# Tuning an antibody Fv against a stress-response A/B barrel protein

The target is a stress-response A/B barrel domain-containing protein. The site is largely helical, with adjoining loops and strands, and mixes hydrophobic patches with charged side chains.

Target sequence: MVEHVVLFKWKDDASAEAIEEVGRSIIALKDKVPGIIDLAYGEDFTKTRSQGFTHTLVVRMANKETVAFYDSHPEHVKVVTQIRLILDKILAMDIETPRHLPN

Starting Fv: VH: QVQLVQSGAEVKKPGASVKVSCKASGYTFTKNIMHWVRQAPGQGLEWMGYIHPTDGATKYAQNFQDRVTMTRDTSISTAYMELSRLRSDDTAVYYCARTNGKDGSPAMDYWGQGTTVTVSS VL: DIVMSQSPSSLSASVGDRVTITCKSSQSDPLYDYYSDKLAWYQQKPGKSPKLLIYWISKRESGVPDRFSGSGSGTDFTLTISSLQPEDFATYYCQQGFLPYTFGQGTKLEIK

Modelled complex:
């Protein structure tokens, strides 16, 4: 099981409408890219510990190979093109987790 | 062992189409993206596009967008590239190449032997 | 499109020499920088298909001799051959990993 975690900071001059449209496009990936088990995207609500990042994406996938297919999938590339227009900073980590669930 | 075997050389007239095949063996065909890259005589490598084999989704380089069609048949582990409205400057060797799917790199770890397409009047 | 400029375009060297080939990107922005670590290097001999040497900037493909090494970051990347062998005379290409997966124009390495 892999968790693909991405943090975004948008340009200061990006409109609220542009930020929301990119968010809708990110969320829609769940239904457009095969191999996404689960996807969550949203704005940071605590704000004081984020080092200037404002939004987070978490994508759950079965394995490392699926991350490569996700990254290169043409529907994902369309969203990356939208992100590029308004992006200031990006930070990402990929972790491999066993299927251990809390009680 | 991974092998990509391409169809044979083609000679075409301007305005025709060509369809090149690439049969994969030695791996699970749907686990690796298939690229097409061409090389004109004495020139460098030019990326044409790829096909995502799981669902058939494609991405084409801008200058081929309206002339190229990439498809695959998963039942015979074969990818295809069709280029239409051929011009003399489409004369090149056409390669299929797969990505290394296990570490997330778009690098092309195995290549077909190449298919020479000659476009001449 | 991102242009990858290789330098030099051609190079003459002797067996045993240390050879350095550079590859430079035309662009830098946050997404290009994010994908820049996908940089790869290929070797091609006349009449043959390209062969992957290096991916992820510095990782050697299986079976590639350790005299080949890659380095770099951002827009500037280097392929080094530490002790040139007779079989290394070929054309070398870099490839950037941000769409559209463009190649450098090539560096022809010839025997002196």
């Amino acid at each position: 099981m892999v968790e693909h975690v991405v943090l975004f900071k948008w340009k200061d001059d990006a409109s609220a409408e542009a930020i929301e449209e990119v968010g809708r496009s990110i969320i829609a990936l769940k239904d457009k890219v095969p191999g996404i088990i689960d996807l969550a995207y949203g704005e940071d609500f605590t704000k004081t510990r984020s080092q200037g990042f404002t939004h987070t994406l978490v994508v759950r996938m079965a394995n490392k190979e699926t991350v490569a297919f996700y990254d290169s999938h043409p529907e994902h590339v369309k969203v990356v093109t939208q992100i590029r227009l308004i992006l200031d900073k990006i930070l990402a980590m990929d972790i491999e987790t066993p299927r251990h669930l809390p009680n | 062992q991974v092998q990509l075997v391409q169809s044979g050389a083609e000679v075409k007239k301007p305005g025709a189409s060509v369809k090149v095949s690439c049969k994969a063996s030695g791996y699970t065909f749907t686990k690796n993206i298939m690229h097409w890259v061409r090389q004109a005589p004495g020139q460098g490598l030019e990326w044409m596009g790829y096909i995502h084999p799981t669902d058939g989704a494609t991405k084409y380089a801008q200058n081929f967008q309206d002339r190229v069609t990439m498809t695959r048949d998963t039942s015979i582990s074969t990818a295809y590239m069709e280029l239409s409205r051929l011009r003399s400057d489409d004369t090149a060797v056409y390669y299929c190449a797969r990505t290394n799917g296990k570490d997330g790199s778009p690098a092309m770890d195995y290549w077909g032997q190449g298919t020479t397409v000659t476009v001449s009047s | 499109d991102i242009v990858m400029s290789q330098s030099p375009s051609s190079l003459s060297a002797s067996v045993g020499d240390r050879v350095t080939i550079t590859c430079k990107s035309s662009q830098s922005d946050p997404l290009y920088d994010y994908y820049s670590d996908k940089l790869a290097w290929y070797q091609q001999k006349p009449g043959k298909s390209p062969k992957l040497l290096i991916y992820w900037i510095s990782k050697r493909e299986s079976g590639v001799p350790d005299r080949f090494s890659g380095s770099g970051s951002g827009t500037d990347f280097t392929l080094t051959i530490s002790s040139l062998q007779p079989e290394d005379f070929a054309t070398y290409y870099c490839q950037q990993g941000f769409l559209p997966y463009t190649f450098g124009q090539g560096t022809k390495l010839e025997i002196k």

All structures here are computational predictions, and the outcomes are calculated from their interfaces rather than measured. Binder residues are marked HC (heavy chain) or LC (light chain), and unmarked residues are the target's. Numbering is sequential along each chain.

At the start, the heavy chain, chiefly CDR-H2, covers F69, S72, H73 and P74. The light chain spans a hydrophobic stretch from V77 to A92 and forms salt bridges with D71 and R84. Each variant is compared with its parent, the best design so far.

## 1. LC L99P/P100G

In CDR-L3, LC L99 rests against V77, while LC P100 has no consistent target contact. The variant ranks higher and becomes the parent.

LC P99 only grazes R84 and LC G100 stays out of contact, but HC K59 now meets V77. Moving the proline may reshape the loop favorably, although neither change can be credited alone.

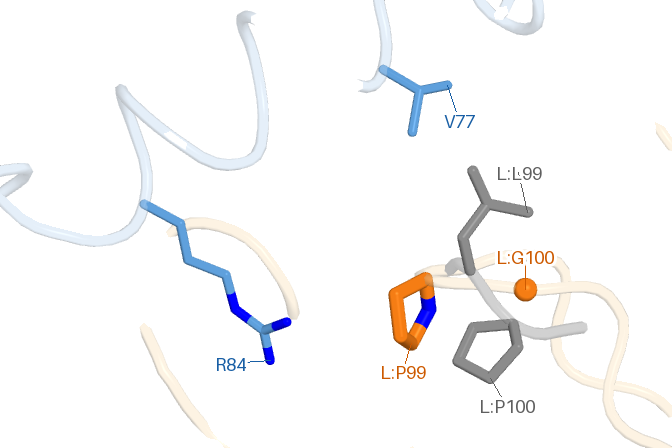
LC L99P/P100G near V77 and R84, with old side chains gray, new ones orange and target residues blue. Dashes in these pictures mark polar contacts in a single prediction; some don't hold up in repeat predictions, and the text doesn't count them.

## 2. HC H52F and LC Y32I

HC H52 in CDR-H2 lies against F69, H73 and P74, and LC Y32 in CDR-L1 brushes R84. Predicted affinity increases greatly, and both changes carry forward.

HC F52 keeps those neighbors and adds S72, while LC I32 settles against R84. Phenylalanine plausibly suits this ring-rich patch better than polar histidine, and isoleucine may fit arginine's aliphatic stem. Either could account for the gain.

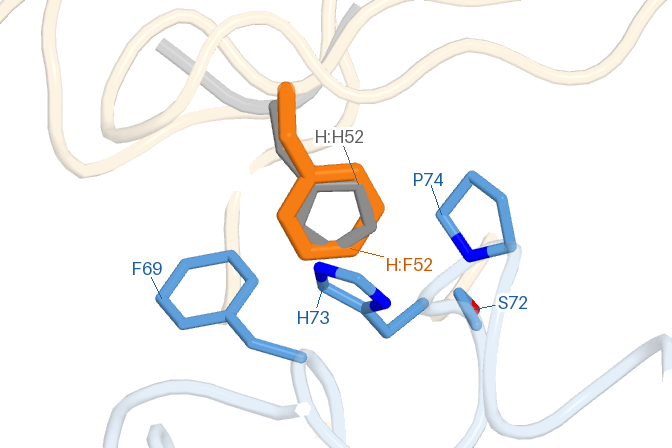
HC H52F beside F69, S72, H73 and P74.

## 3. HC F52T/D55S

HC F52 covers F69 and S72 through P74, while nearby HC D55 hydrogen-bonds to H73. This pair ranks far lower than the parent.

HC T52 reaches only F69, HC S55 has no lasting contact, and packing against I83 and R84 also thins. The smaller side chains probably leave the patch underfilled and H73 without its partner.

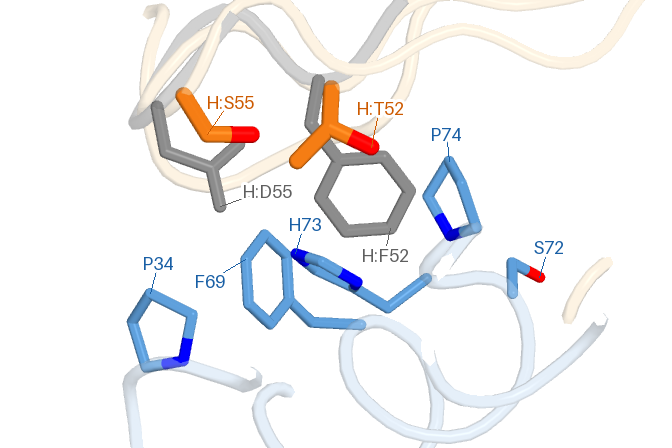
HC F52T/D55S with P34, F69, S72, H73 and P74.

## 4. HC F52L and LC K38T

The HC F52 ring sits on the F69 patch, and LC K38 in CDR-L1 forms a salt bridge with D71. Replacing both is predicted to destabilize the complex severely.

HC L52 retains F69, H73 and P74 but loses S72, and LC T38 no longer engages the target. The cost may come from the missing charge pair, the loss of a flat aromatic face, or both.

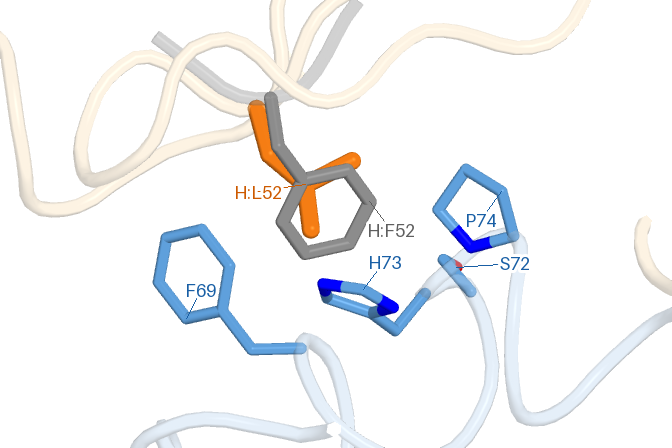
HC F52L against F69, S72, H73 and P74.

## 5. HC K31I and LC L31A

HC K31 in CDR-H1 skims F69, whereas LC L31 in CDR-L1 nestles among V80, I83, R84 and L87. Predicted affinity is much lower.

HC I31 remains peripheral, and LC A31 keeps only R84. A methyl group cannot cover the hydrophobic surface that leucine does, which is the likelier explanation, though the changes are not separated.

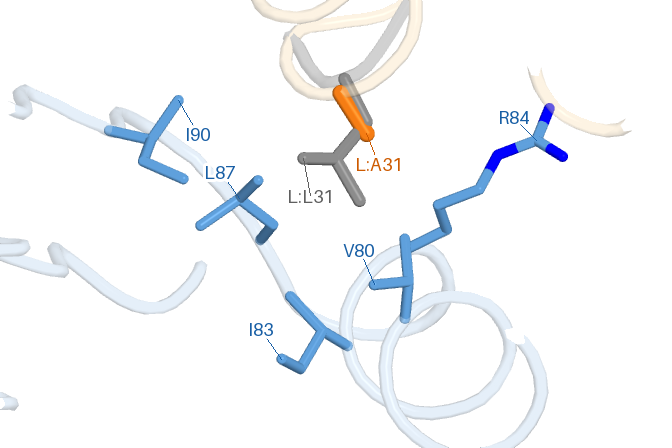
LC L31A among V80, I83, R84 and L87.

## 6. LC I32F/G100P

LC I32 leans on R84, and LC G100 has no regular partner on the target. The predicted effect is negative.

LC F32 hardly reaches R84, and the restored proline stays out of contact. CDR-L3 picks up V77, but LC F98 leaves R84 and LC Y35 loses its hydrogen bond to D71. An awkward ring or a stiffer loop could be responsible.

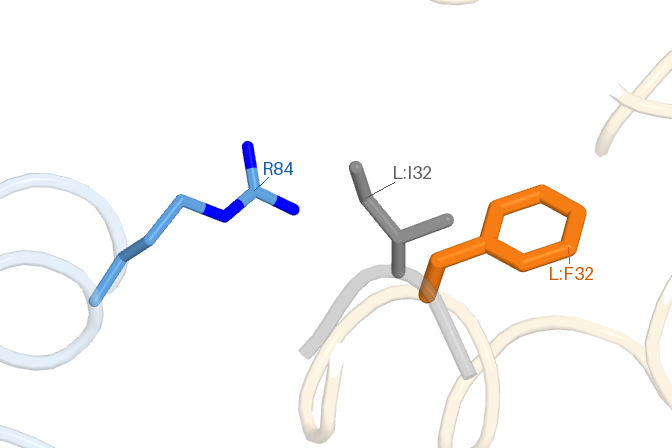
LC I32F next to R84.

## 7. HC A57V and LC P99L

HC A57 in CDR-H2 touches P74, while LC P99 makes glancing contact with R84. Predicted affinity decreases sharply.

HC V57 adds H73, and LC L99 lies against R84, which LC F98 gives up. Both new side chains make more contact, so the penalty may instead reflect crowding or the loss of proline's backbone constraint.

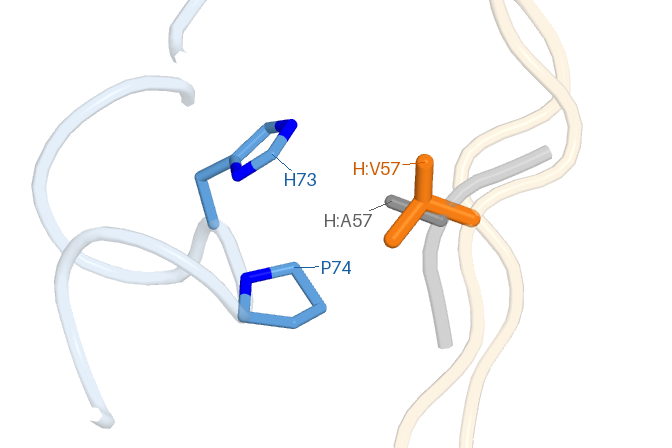
HC A57V beside H73 and P74.

## 8. HC N32L and LC Y34R

HC N32 in CDR-H1 just reaches F69, and LC Y34 in CDR-L1 lies across the strand residues I90 and A92. The variant ranks much lower.

HC L32 has no stable contact. LC R34 still meets I90 and A92, but the LC Y35 hydrogen bond to D71 and some packing on R84 disappear. A charge probably suits these nonpolar residues poorly, though the heavy-chain change may contribute.

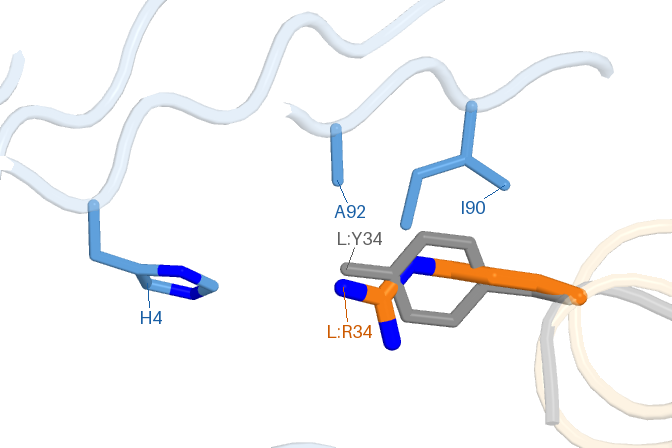
LC Y34R with H4, I90 and A92.

## 9. HC A57V

HC A57, which rests on P74, now changes alone. Predicted affinity is lower.

Valine keeps P74, but HC K59 loses both P74 and V77, suggesting that the branched side chain disturbs local packing. The drop is smaller than in variant 7, implying that LC P99L carries its own cost there.

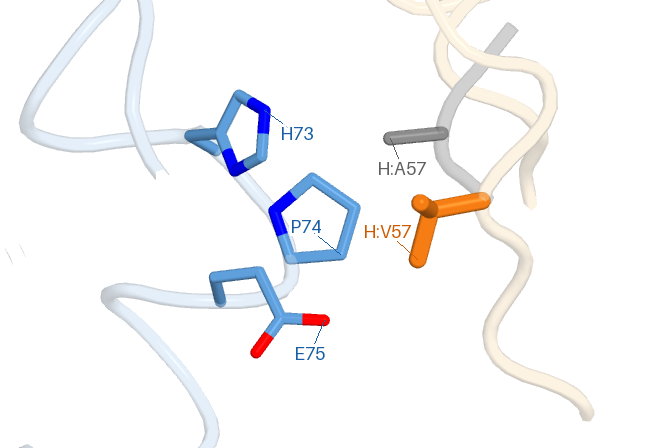
HC A57V near H73, P74 and E75.

## 10. HC Y50V

HC Y50 in CDR-H2 hydrogen-bonds to the S72 backbone and lies against P74. The change is predicted to destabilize the complex.

HC V50 makes no persistent contact, and LC F98 slips off R84. Valine has no hydroxyl for the hydrogen bond and is probably too short to reach P74.

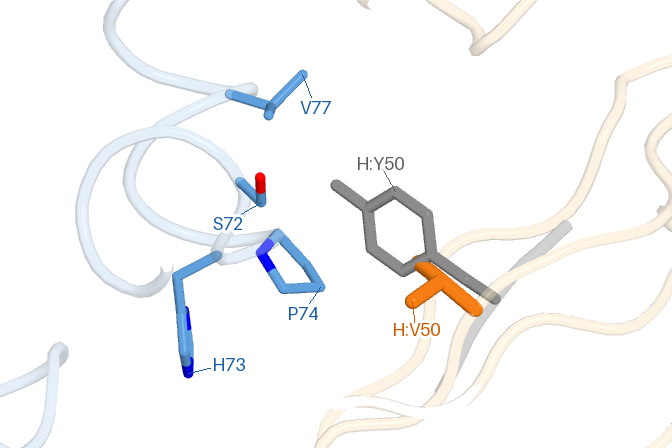
HC Y50V with S72, H73, P74 and V77.

## 11. HC G104K and LC F98L

HC G104 in CDR-H3 grazes A68, and LC F98 in CDR-L3 contacts V80 and R84. Predicted affinity decreases.

HC K104 finds no regular partner, and LC L98 shifts to D71, whose salt bridge with LC K38 breaks. New heavy-chain contacts with E65, S72 and K78 apparently cannot offset the lost aromatic packing and charge pair.

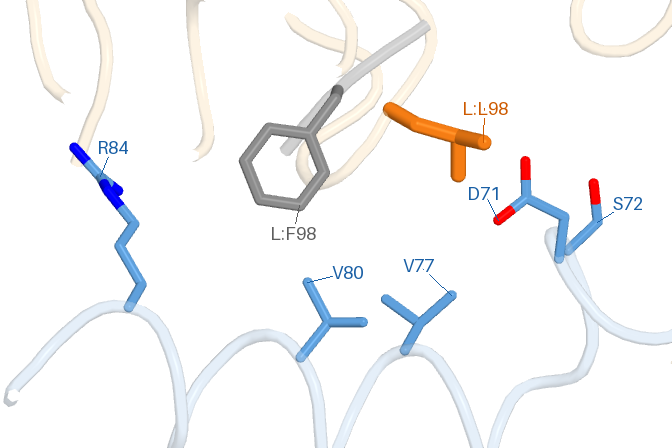
LC F98L with D71, S72, V77, V80 and R84.

## 12. LC L31I

LC L31 sits among V80, I83, R84 and L87. The predicted effect is positive, making this variant the new parent.

LC I31 keeps V80, R84 and L87 but not I83, and LC F98 loses R84. These contacts do not explain the gain; perhaps beta branching favors a suitable loop conformation.

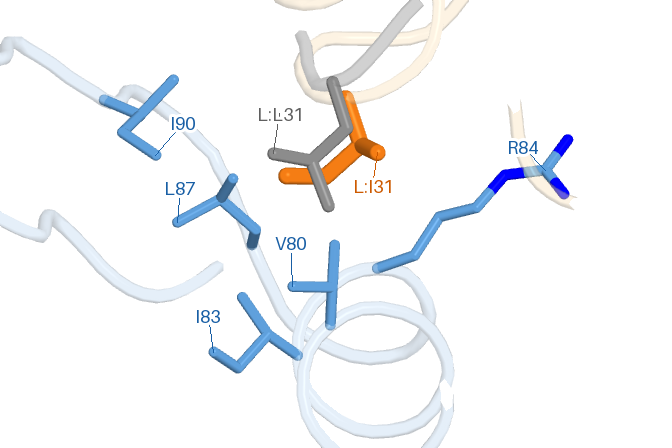
LC L31I among V80, I83, R84 and L87.

## 13. LC D29Q/Y35R

In CDR-L1, LC D29 forms a salt bridge with R84, while LC Y35 lies against D71 and hydrogen-bonds to it. The variant ranks far lower.

Its predicted placement on the target is unreliable, so new contacts cannot be assigned. Removing an acid and adding an arginine makes the loop more positive, which might disfavor its approach to R84.

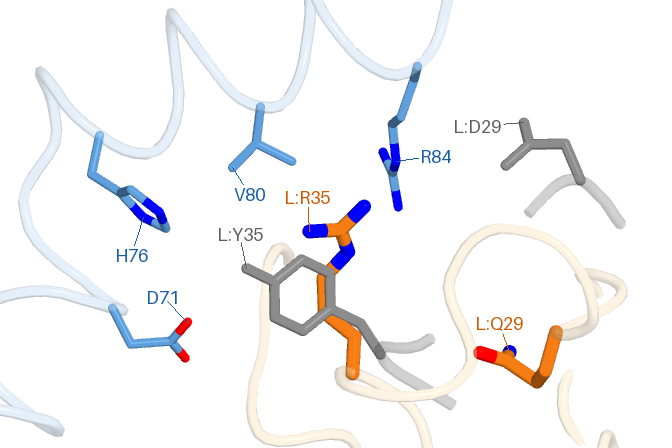
LC D29Q/Y35R with D71, H76, V80 and R84.

## 14. LC I31L/P99L

LC I31 contacts V80, R84 and L87, and in this parent LC P99 lightly brushes V77 and T81. Restoring both leucines has a strongly negative predicted effect.

LC L31 keeps the same partners. LC L99 meets V80 and R84, while LC F98 loses V80 and LC Y35 loses packing against D71. As in variant 7, leucine in CDR-L3 may displace its neighbor, here adding to the cost of undoing variant 12.

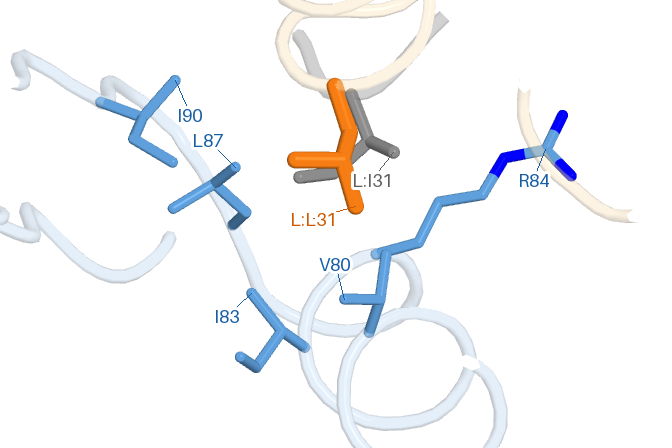
LC I31L beside V80, I83, R84 and L87.

## 15. HC D55E and LC D29N

HC D55 touches P34 and hydrogen-bonds to H73, while LC D29 pairs with R84. Predicted affinity is far lower.

HC E55 keeps the hydrogen bond but loses P34, and LC N29 only skims R84. LC I32 also leaves R84, and LC Y35 loses its hydrogen bond to D71. The missing salt bridge is a likely cause, though glutamate's extra length may matter too.

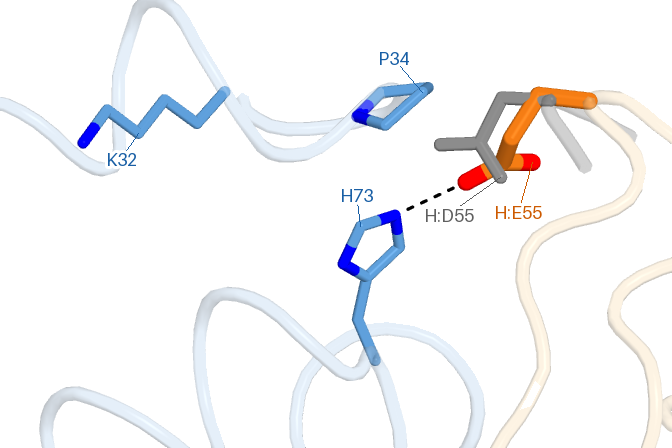
HC D55E near K32, P34 and H73.

## The final design and what the target favors

Variant 12 is the best overall, carrying HC H52F and LC L31I/Y32I/L99P/P100G. It ranks far higher than the start, and its interface is predicted with confidence.

Final Fv: VH: QVQLVQSGAEVKKPGASVKVSCKASGYTFTKNIMHWVRQAPGQGLEWMGYIFPTDGATKYAQNFQDRVTMTRDTSISTAYMELSRLRSDDTAVYYCARTNGKDGSPAMDYWGQGTTVTVSS VL: DIVMSQSPSSLSASVGDRVTITCKSSQSDPIIDYYSDKLAWYQQKPGKSPKLLIYWISKRESGVPDRFSGSGSGTDFTLTISSLQPEDFATYYCQQGFPGYTFGQGTKLEIK

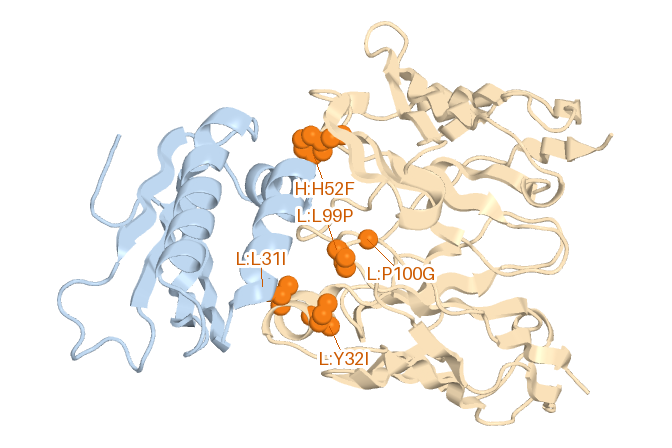
The final complex, with the target pale blue, the binder pale orange and side chains that differ from the start as orange spheres.

Around F69, H73 and P74, the predictions favor aromatic rings at HC Y50 and HC F52, a short acid at HC D55 and a small side chain at HC A57. Over V80, R84 and L87, they favor a substantial aliphatic residue, LC I31, supported by LC I32 and the ring of LC F98, with LC Y34 covering I90 and A92. The target's charges are best met by LC D29 at R84 and by LC K38 and LC Y35 at D71. The LC P99/G100 pair is preferred despite little direct contact.

Most of these preferences come from paired changes; only those at HC 50, HC 57 and LC 31 are tested alone. Taken together, the predictions argue against trimming the hydrophobic anchors, removing either salt bridge, placing charge over I90 and A92, or adding bulk at HC 57 or LC 99.